Nanobody design against a holo-[acyl-carrier-protein] synthase

A glutamate on a helix, flanked in sequence by a leucine and an arginine, is the landmark of this site on the holo-[acyl-carrier-protein] synthase of Entomoplasmatales. The binder is a 115-residue nanobody. Every structure and every verdict on binding here comes from prediction, not measurement.

Target sequence: MNPRVGIDILEISRLDLKPVFLERILTLHELEEYQKFEDLGRKKEFCAGRWAAKEAIYKVLDEKERLPFSQLEIGYRNDRPIILTSPFESIAISISHEKHYSVAIALRWQ

Starting nanobody: QVQLVESGGALVQPGGSLRLSCAASGFAVSDYTMRWYRQAPGKEREWVAGMMSEDGSTSYEDSVKGRFTISRDDARNTVYLQMNSLKPEDTAVYYCNVFSDDNYWGQGTQVTVSS

Predicted complex (target, then binder):
Amino acid sequence: MNPRVGIDILEISRLDLKPVFLERILTLHELEEYQKFEDLGRKKEFCAGRWAAKEAIYKVLDEKERLPFSQLEIGYRNDRPIILTSPFESIAISISHEKHYSVAIALRWQ
Amino acid sequence: QVQLVESGGALVQPGGSLRLSCAASGFAVSDYTMRWYRQAPGKEREWVAGMMSEDGSTSYEDSVKGRFTISRDDARNTVYLQMNSLKPEDTAVYYCNVFSDDNYWGQGTQVTVSS
């Protein structure tokens, strides 16, 4: 079976942290985590990482499988990002940050 | 003017149930993400439950999942929190919140769970 791979990169400075934007990108659990950060830079980094990851996930989903980003929940296990939303738990993801960019990759075996 | 008024808080025994109400004015509850928070004495305010504006999907803090249910009545412009199987740890002032740039809150309603 050939894997599907998705990658996405986002410039962190382009994020506008208005409620309308956050609601489109983050789940309710992720929004609560986001709000715990006091530093604006950390808020932007968190949101950019989640956005990049969800874009990468979209690239390995069929169009009919795609959920709104606000329904794709990403958590952590052993300091590694995982998808918590069923049935996509088996899709592997990784997220990396630079000062100005977030990049994410998704890998799906079929 | 945006206003949120919580009601329904009471003293109940462990294992009991309550339904809290949050009557909203100045906006439609269906247009905004609505959330419940609680604050126990000496603790920081913590998120309890929320309902997304876009699709009405709900989410809960782990300690209340399966016991609490958020719901909405658009005709009455009111958000509810149904609380079942109440525990002493649920004792807190419960607050309604509308997620917006201005972060509006209600006055809170006291829930006390004590034998």
């Amino acid at each position: 079976m050939n894997p599907r791979v998705g990658i996405d990169i986002l410039e962190i400075s382009r994020l506008d942290l208005k409620p309308v934007f956050l609601e489109r990108i983050l789940t309710l659990h992720e929004l609560e985590e986001y709000q715990k950060f006091e530093d604006l830079g950390r808020k932007k980094e968190f949101c950019a990482g989640r956005w990049a990851a969800k874009e990468a996930i979209y690239k390995v989903l069929d169009e009919k499988e795609r959920l709104p980003f606000s329904q794709l929940e990403i958590g952590y296990r052993n300091d590694r990002p995982i998808i918590l939303t069923s049935p996509f738990e088996s899709i592997a993801i990784s997220i990396s940050h630079e000062k100005h960019y977030s990049v994410a990759i998704a890998l799906r075996w079929q | 003017q945006v206003q949120l008024v919580e009601s329904g808080g009471a003293l109940v025994q462990p294992g009991g149930s309550l339904r809290l109400s949050c009557a909203a004015s100045g906006f439609a509850v269906s247009d905004y993400t609505m959330r419940w928070y609680r604050q126990a004495p000496g603790k920081e305010r913590e998120w309890v439950a929320g309902m997304m504006s876009e699709d009405g999907s709900t989410s809960y803090e782990d300690s209340v999942k399966g016991r609490f249910t958020i719901s909405r009545d658009d005709a009455r412009n009111t958000v509810y929190l149904q609380m079942n199987s109440l525990k002493p740890e649920d004792t807190a002032v419960y607050y309604c919140n509308v997620f917006s740039d201005d972060n509006y809150w209600g006055q809170g309603t006291q829930v006390t769970v004590s034998s």

Numbering is sequential along each chain, without an antibody scheme. The landmark glutamate is the target's E23, which accepts hydrogen bonds from the binder's T33 and S53. In the binder's framework, Y37 and W47 lie against target E32, and W47 also meets target H29. Each mutant carries one or more swaps in the nanobody and is compared with the reference, the best design so far.

1. What does T33N do in CDR1? It makes a much poorer predicted binder. Threonine hydrogen-bonds to target E23, whereas the mutant has no reliable pose. Asparagine can also donate a hydrogen bond, so its different reach and shape may be the problem.

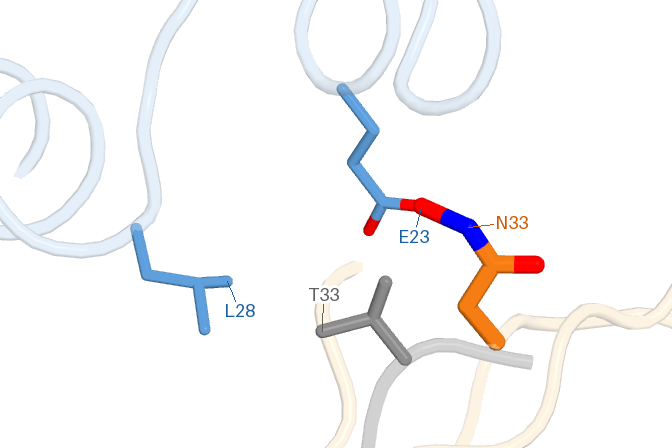
T33N beside target E23 and L28, with the old side chain gray, the new one orange and target residues blue. Here and below, any dashes link polar atoms that lie close in one sampled model; only those that persist from model to model count as bonds in the text.

2. How does D31T+E54S+D55T+S100L fare? Predicted affinity is far lower, and the model cannot place the nanobody with confidence. D31 has no steady contact, while E54 and S100 only graze the target. D55 hydrogen-bonds to target Q71, a bond threonine might miss, but no swap can be singled out.

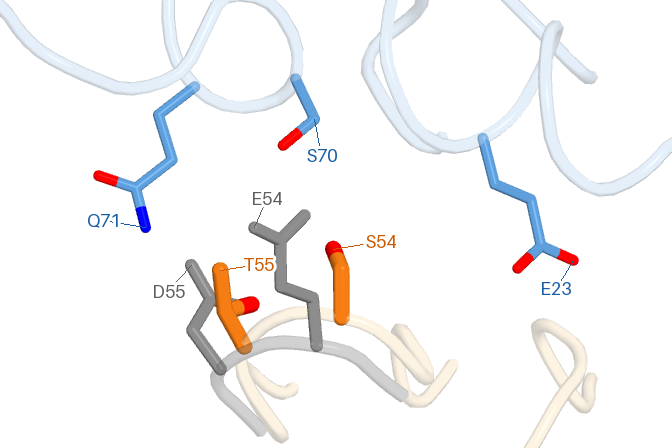
E54S and D55T with target E23, S70 and Q71.

3. What comes of S53T+D55G+S59I+D101E? This is a much poorer predicted binder, with an uncertain pose. The three CDR2 swaps alter residues that hydrogen-bond to target E23, Q71 and H29, and the fourth alters a contact with target P19. Glycine and isoleucine have no side-chain polar groups, which could contribute.

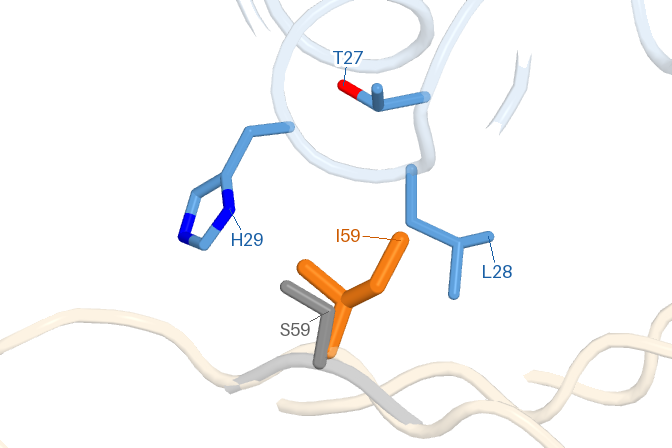
S59I laid onto the reference pose, near target T27, L28 and H29.

4. What happens with F99L in CDR3? Predicted affinity is lower. The phenylalanine ring rests against target P19, L22, E23 and L31, and with leucine no dependable pose emerges. Leucine is hydrophobic too, but probably covers less of this broad patch.

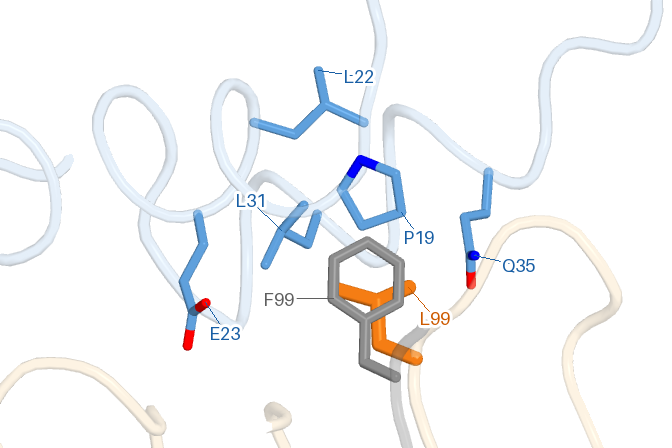
F99L among target P19, L22, E23, L31 and Q35.

5. How does CDR2 respond to S59P? The mutant is a far poorer predicted binder and cannot be placed reliably. Serine lies against target L28 and hydrogen-bonds to H29. Proline removes both the hydroxyl and the backbone NH, and may distort the strand.

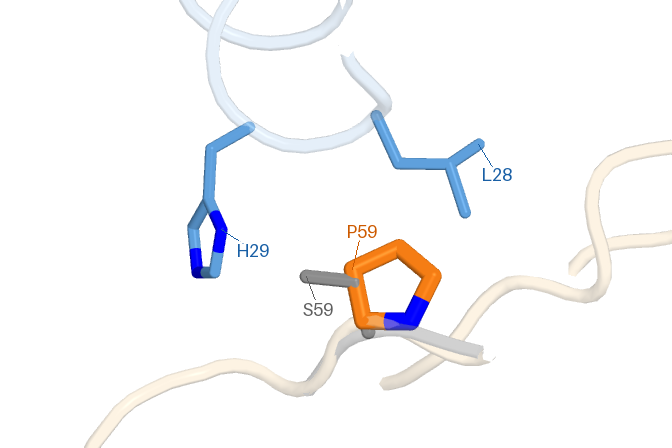
S59P laid onto the reference pose, beside target L28 and H29.

6. What is the effect of G50I? Predicted affinity is much lower, leaving no trustworthy pose. This CDR2 glycine only brushes target L28. A hydrophobic neighbor might seem to suit that leucine, but there may be no room for a branched side chain.

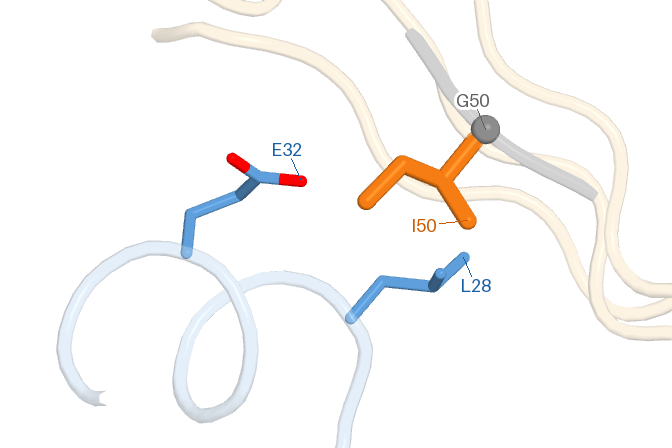
G50I laid onto the reference pose, near target L28 and E32.

7. And F99I? It gives a much poorer predicted binder, with no settled pose to replace the ring's contacts around target P19 and L31. Both aliphatic replacements fall short, suggesting that the patch prefers a large, flat side chain.

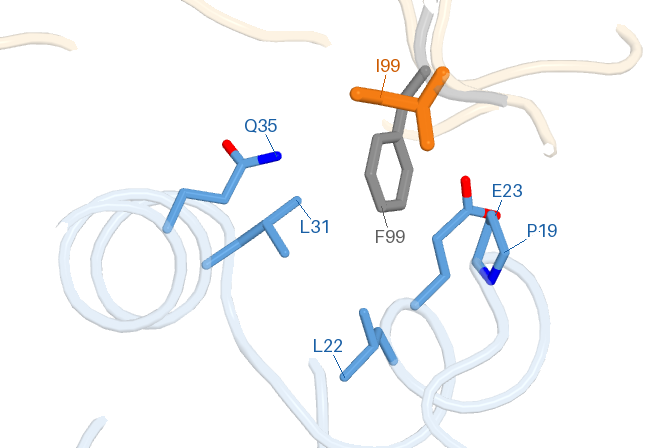
F99I laid onto the reference pose, among target P19, L22, E23, L31 and Q35.

8. Where does G50D lead? Predicted affinity is far lower, and the pose is again uncertain. Aspartate would put a charge near the target's hydrophobic L28 and acidic E32. Since uncharged isoleucine also fares badly, crowding is the simpler shared explanation.

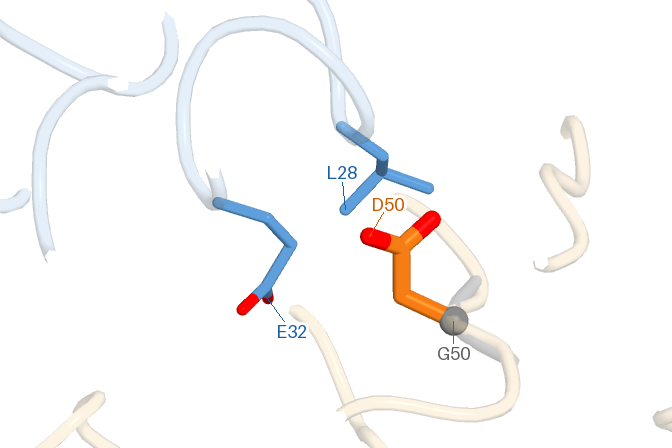
G50D laid onto the reference pose, near target L28 and E32.

9. What about T33E+M51L+M52I+E54Y? The result is a much poorer predicted binder without a convincing pose. M51 and E54 make only glancing contacts, while M52 rests on target E23 and L28. T33E replaces a hydrogen-bond donor to target E23 with a like charge, a plausible but unisolated cause.

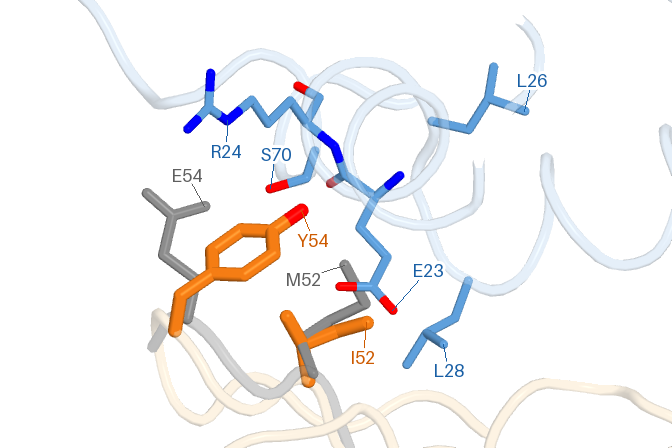
E54Y and M52I laid onto the reference pose, with target E23, R24, L26, L28 and S70.

10. How does D101E behave alone? Predicted affinity is higher, and this mutant becomes the reference. Both acids sit against target P19, and the binder's S59 loses its hydrogen bond to target H29, so the contacts do not explain the gain. The swap also appears in mutant 3, showing how a combination can hide a useful change.

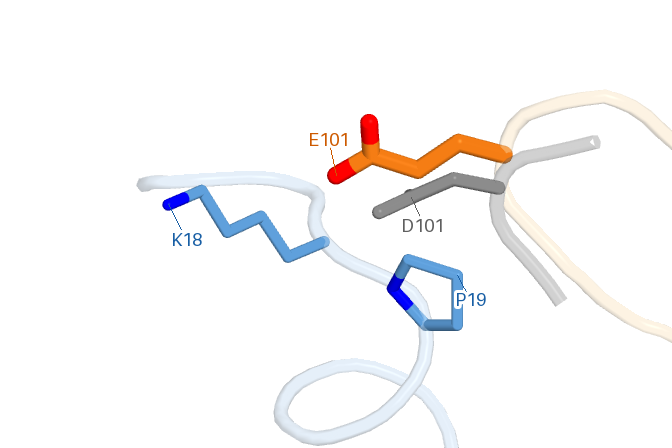
D101E beside target K18 and P19.

11. What follows from T33D+S53Y? The pair makes a far poorer predicted binder, with no credible pose. Both original hydroxyls bond to target E23. Aspartate could repel that glutamate and tyrosine could crowd it, but their effects cannot be separated.

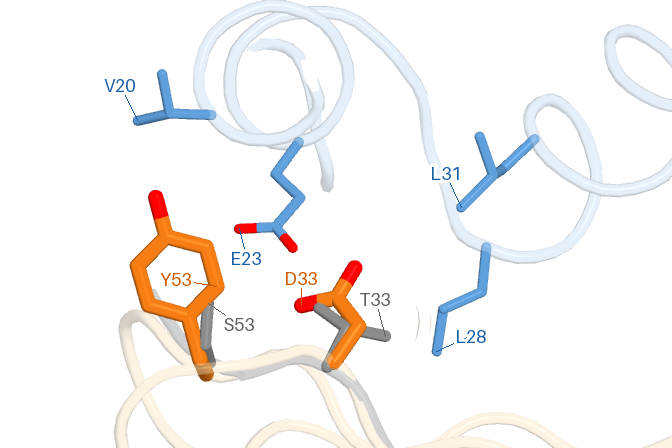
T33D and S53Y laid onto the reference pose, near target V20, E23, L28 and L31.

12. How does E54S+S100L compare with the reference? Its predicted affinity is much lower, and its placement is unreliable. E54 just reaches target R24 and S100 just reaches target P19, so these light contacts explain little. The pair recurs from mutant 2, and neither swap is tested alone.

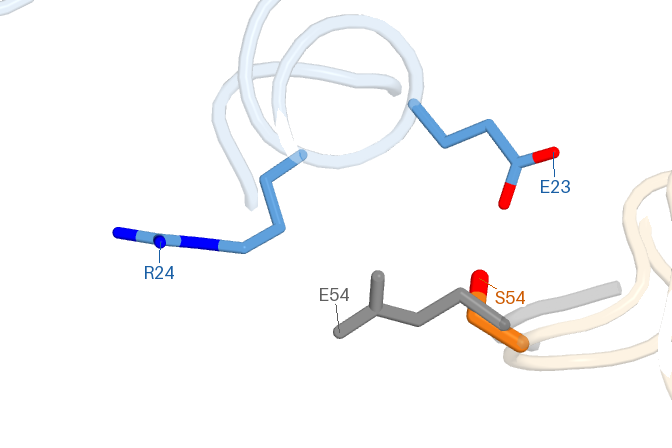
E54S laid onto the reference pose, beside target E23 and R24.

13. What does S59Y bring? It yields a much poorer predicted binder that the model cannot dock with confidence. The reference serine nestles against target L28. Tyrosine keeps a hydroxyl, but its rigid ring may be too bulky there.

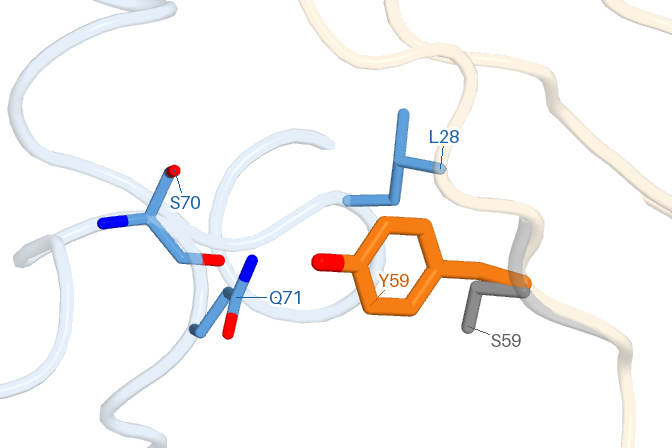
S59Y laid onto the reference pose, near target L28, S70 and Q71.

14. What changes with E54R in CDR2? This is a better predicted binder and takes over as the reference, retaining D101E. Glutamate only skims target R24, whereas arginine lies against it, and the binder's S59 regains its bond to target H29. Arginines can stack despite their like charges, and removing an acid near target E23 may also help.

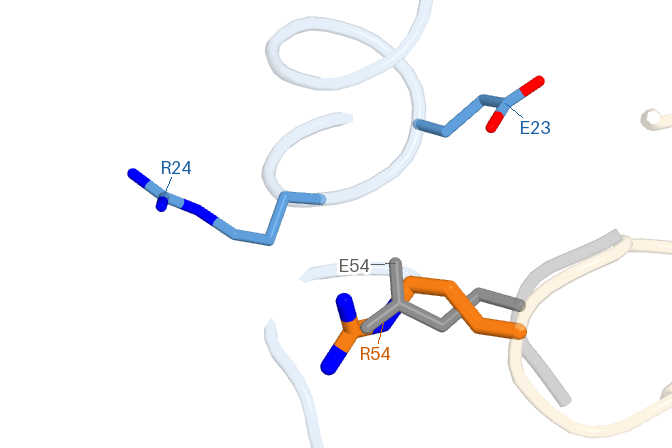
E54R with target E23 and R24.

15. What is the result of S53H+S100Y? Predicted affinity is far lower, with no well-defined pose. Rings replace two small serines, one bonded to target E23 and the other at the edge of target P19. Bulk at either position could be responsible.

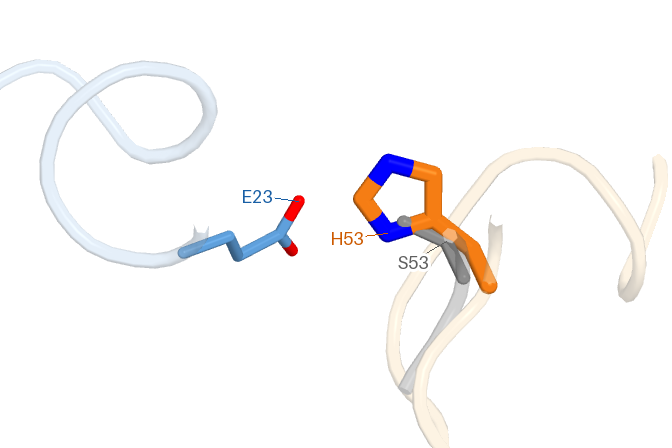
S53H laid onto the reference pose, beside target E23.

16. What does M52L do by itself? It makes a poorer predicted binder. Methionine spans target E23 and L28, while leucine keeps only the L28 contact. In these surroundings, the shorter side chain seems to leave a gap.

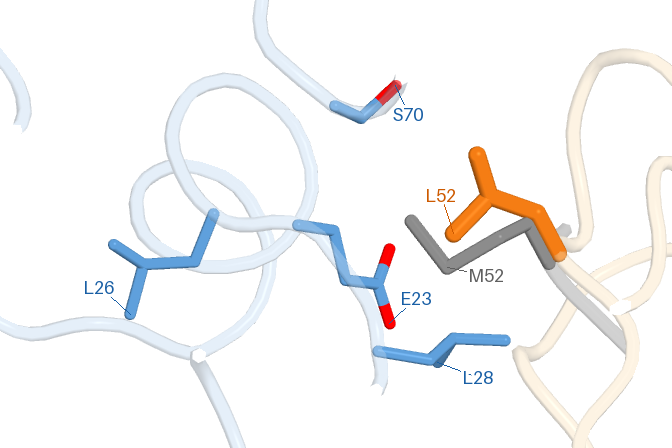
M52L among target E23, L26, L28 and S70.

17. How does G50P turn out? Predicted affinity is much lower, and no firm pose remains. Proline adds bulk and restricts the backbone where glycine grazes target L28. All three replacements are consistent with a need for glycine's small size or flexibility.

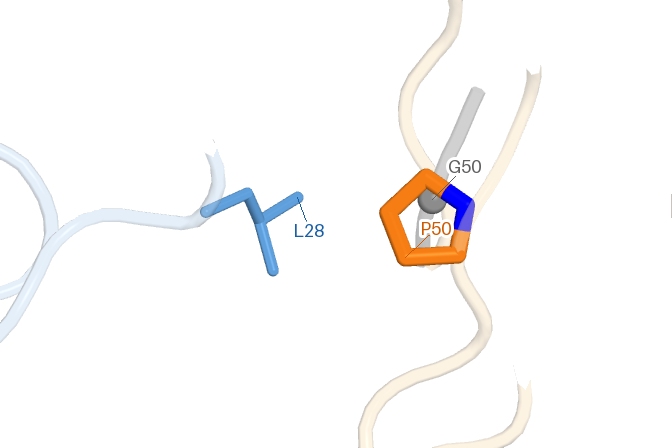
G50P beside target L28.

18. What happens when CDR2 takes M51R+M52L+R54S+S59Q? Predicted affinity is higher, and all four swaps enter the reference. R51, like methionine, hardly meets target L28, but L52 now reaches both target E23 and L28. S54 stays against target R24, adds contact with E23 and hydrogen-bonds to its backbone. Q59 still rests on target L28, trading the H29 bond for bonds to the backbone of L28 and S70, plausibly through its longer, flexible reach. The binder's D55 also gains contact with target P68 and a bond to S70, and its S57 meets target Q71. The loop appears to fit better as a whole, though no single swap can take the credit.

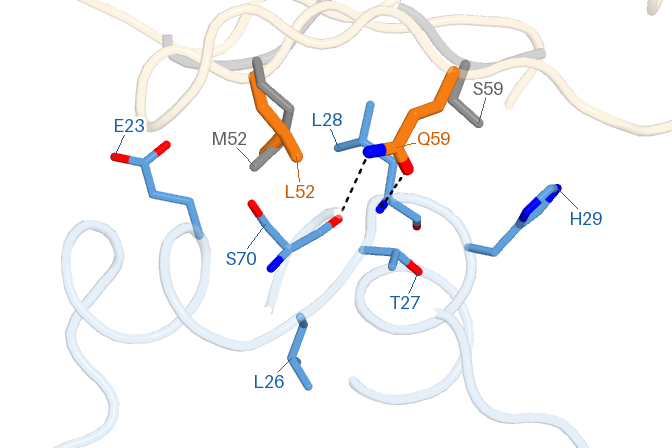
M52L and S59Q with target E23, L26, T27, L28, H29 and S70.

19. What does L52I+S53I produce? It is a better predicted binder and becomes the reference. I52 keeps leucine's contacts with target E23 and L28 and adds S70. I53 gives up serine's hydrogen bond and only brushes target E23. Broader packing may outweigh that loss, but the swaps are not separated.

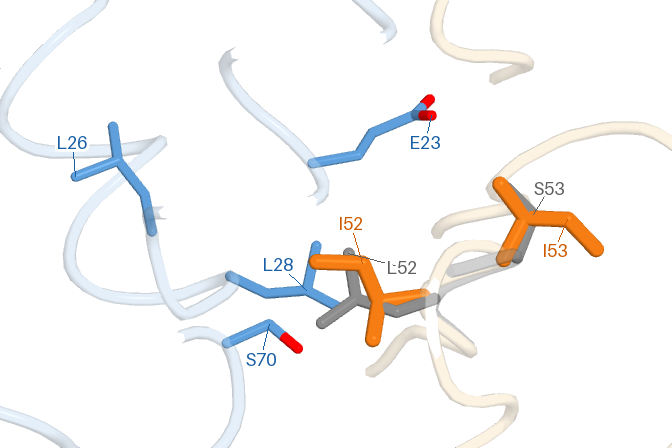
L52I and S53I near target E23, L26, L28 and S70.

Mutant 19 is the best design overall, a far better predicted binder than the start, with a confidently modelled interface. Its net changes are M51R+M52I+S53I+E54S+S59Q+D101E.

Final nanobody: QVQLVESGGALVQPGGSLRLSCAASGFAVSDYTMRWYRQAPGKEREWVAGRIISDGSTQYEDSVKGRFTISRDDARNTVYLQMNSLKPEDTAVYYCNVFSEDNYWGQGTQVTVSS

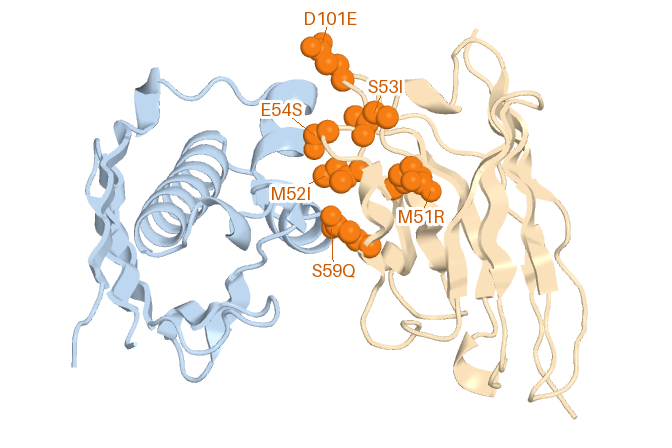
The final complex, with the target pale blue, the binder pale orange and changed side chains as orange spheres.

What, then, does this target want? The predictions favor threonine at binder position 33 to hydrogen-bond with target E23, and phenylalanine at 99 to cover the patch around target P19, L22 and L31. Glutamate is preferred over aspartate at 101. The binder's R35 forms a salt bridge with target E32 and a hydrogen bond to Q35, while Y37 bonds to target E32 and W47 covers target L28, H29 and E32. These three persist throughout, but no swap tests them.

In CDR2, the predictions favor glycine at 50 and a hydrophobic residue at 52 that spans target E23 and L28. Polar side chains complete the fit: S54 bonds to target S70 and the backbone of E23, D55 to target S70 and Q71, and Q59 to the backbone of target L28 and S70. The hydroxyl at 53 is dispensable alongside I52.

The predictions argue against replacing G50, T33 or F99 with the residues tried, and against proline or tyrosine at 59. Acids at 33, rings at 53 and larger residues at 100 appear only in unfavorable combinations, so they are suspect without being individually ruled out. Positions 52 and 54 are best judged with their neighbors, since the same side chains appear in both better and poorer predicted binders.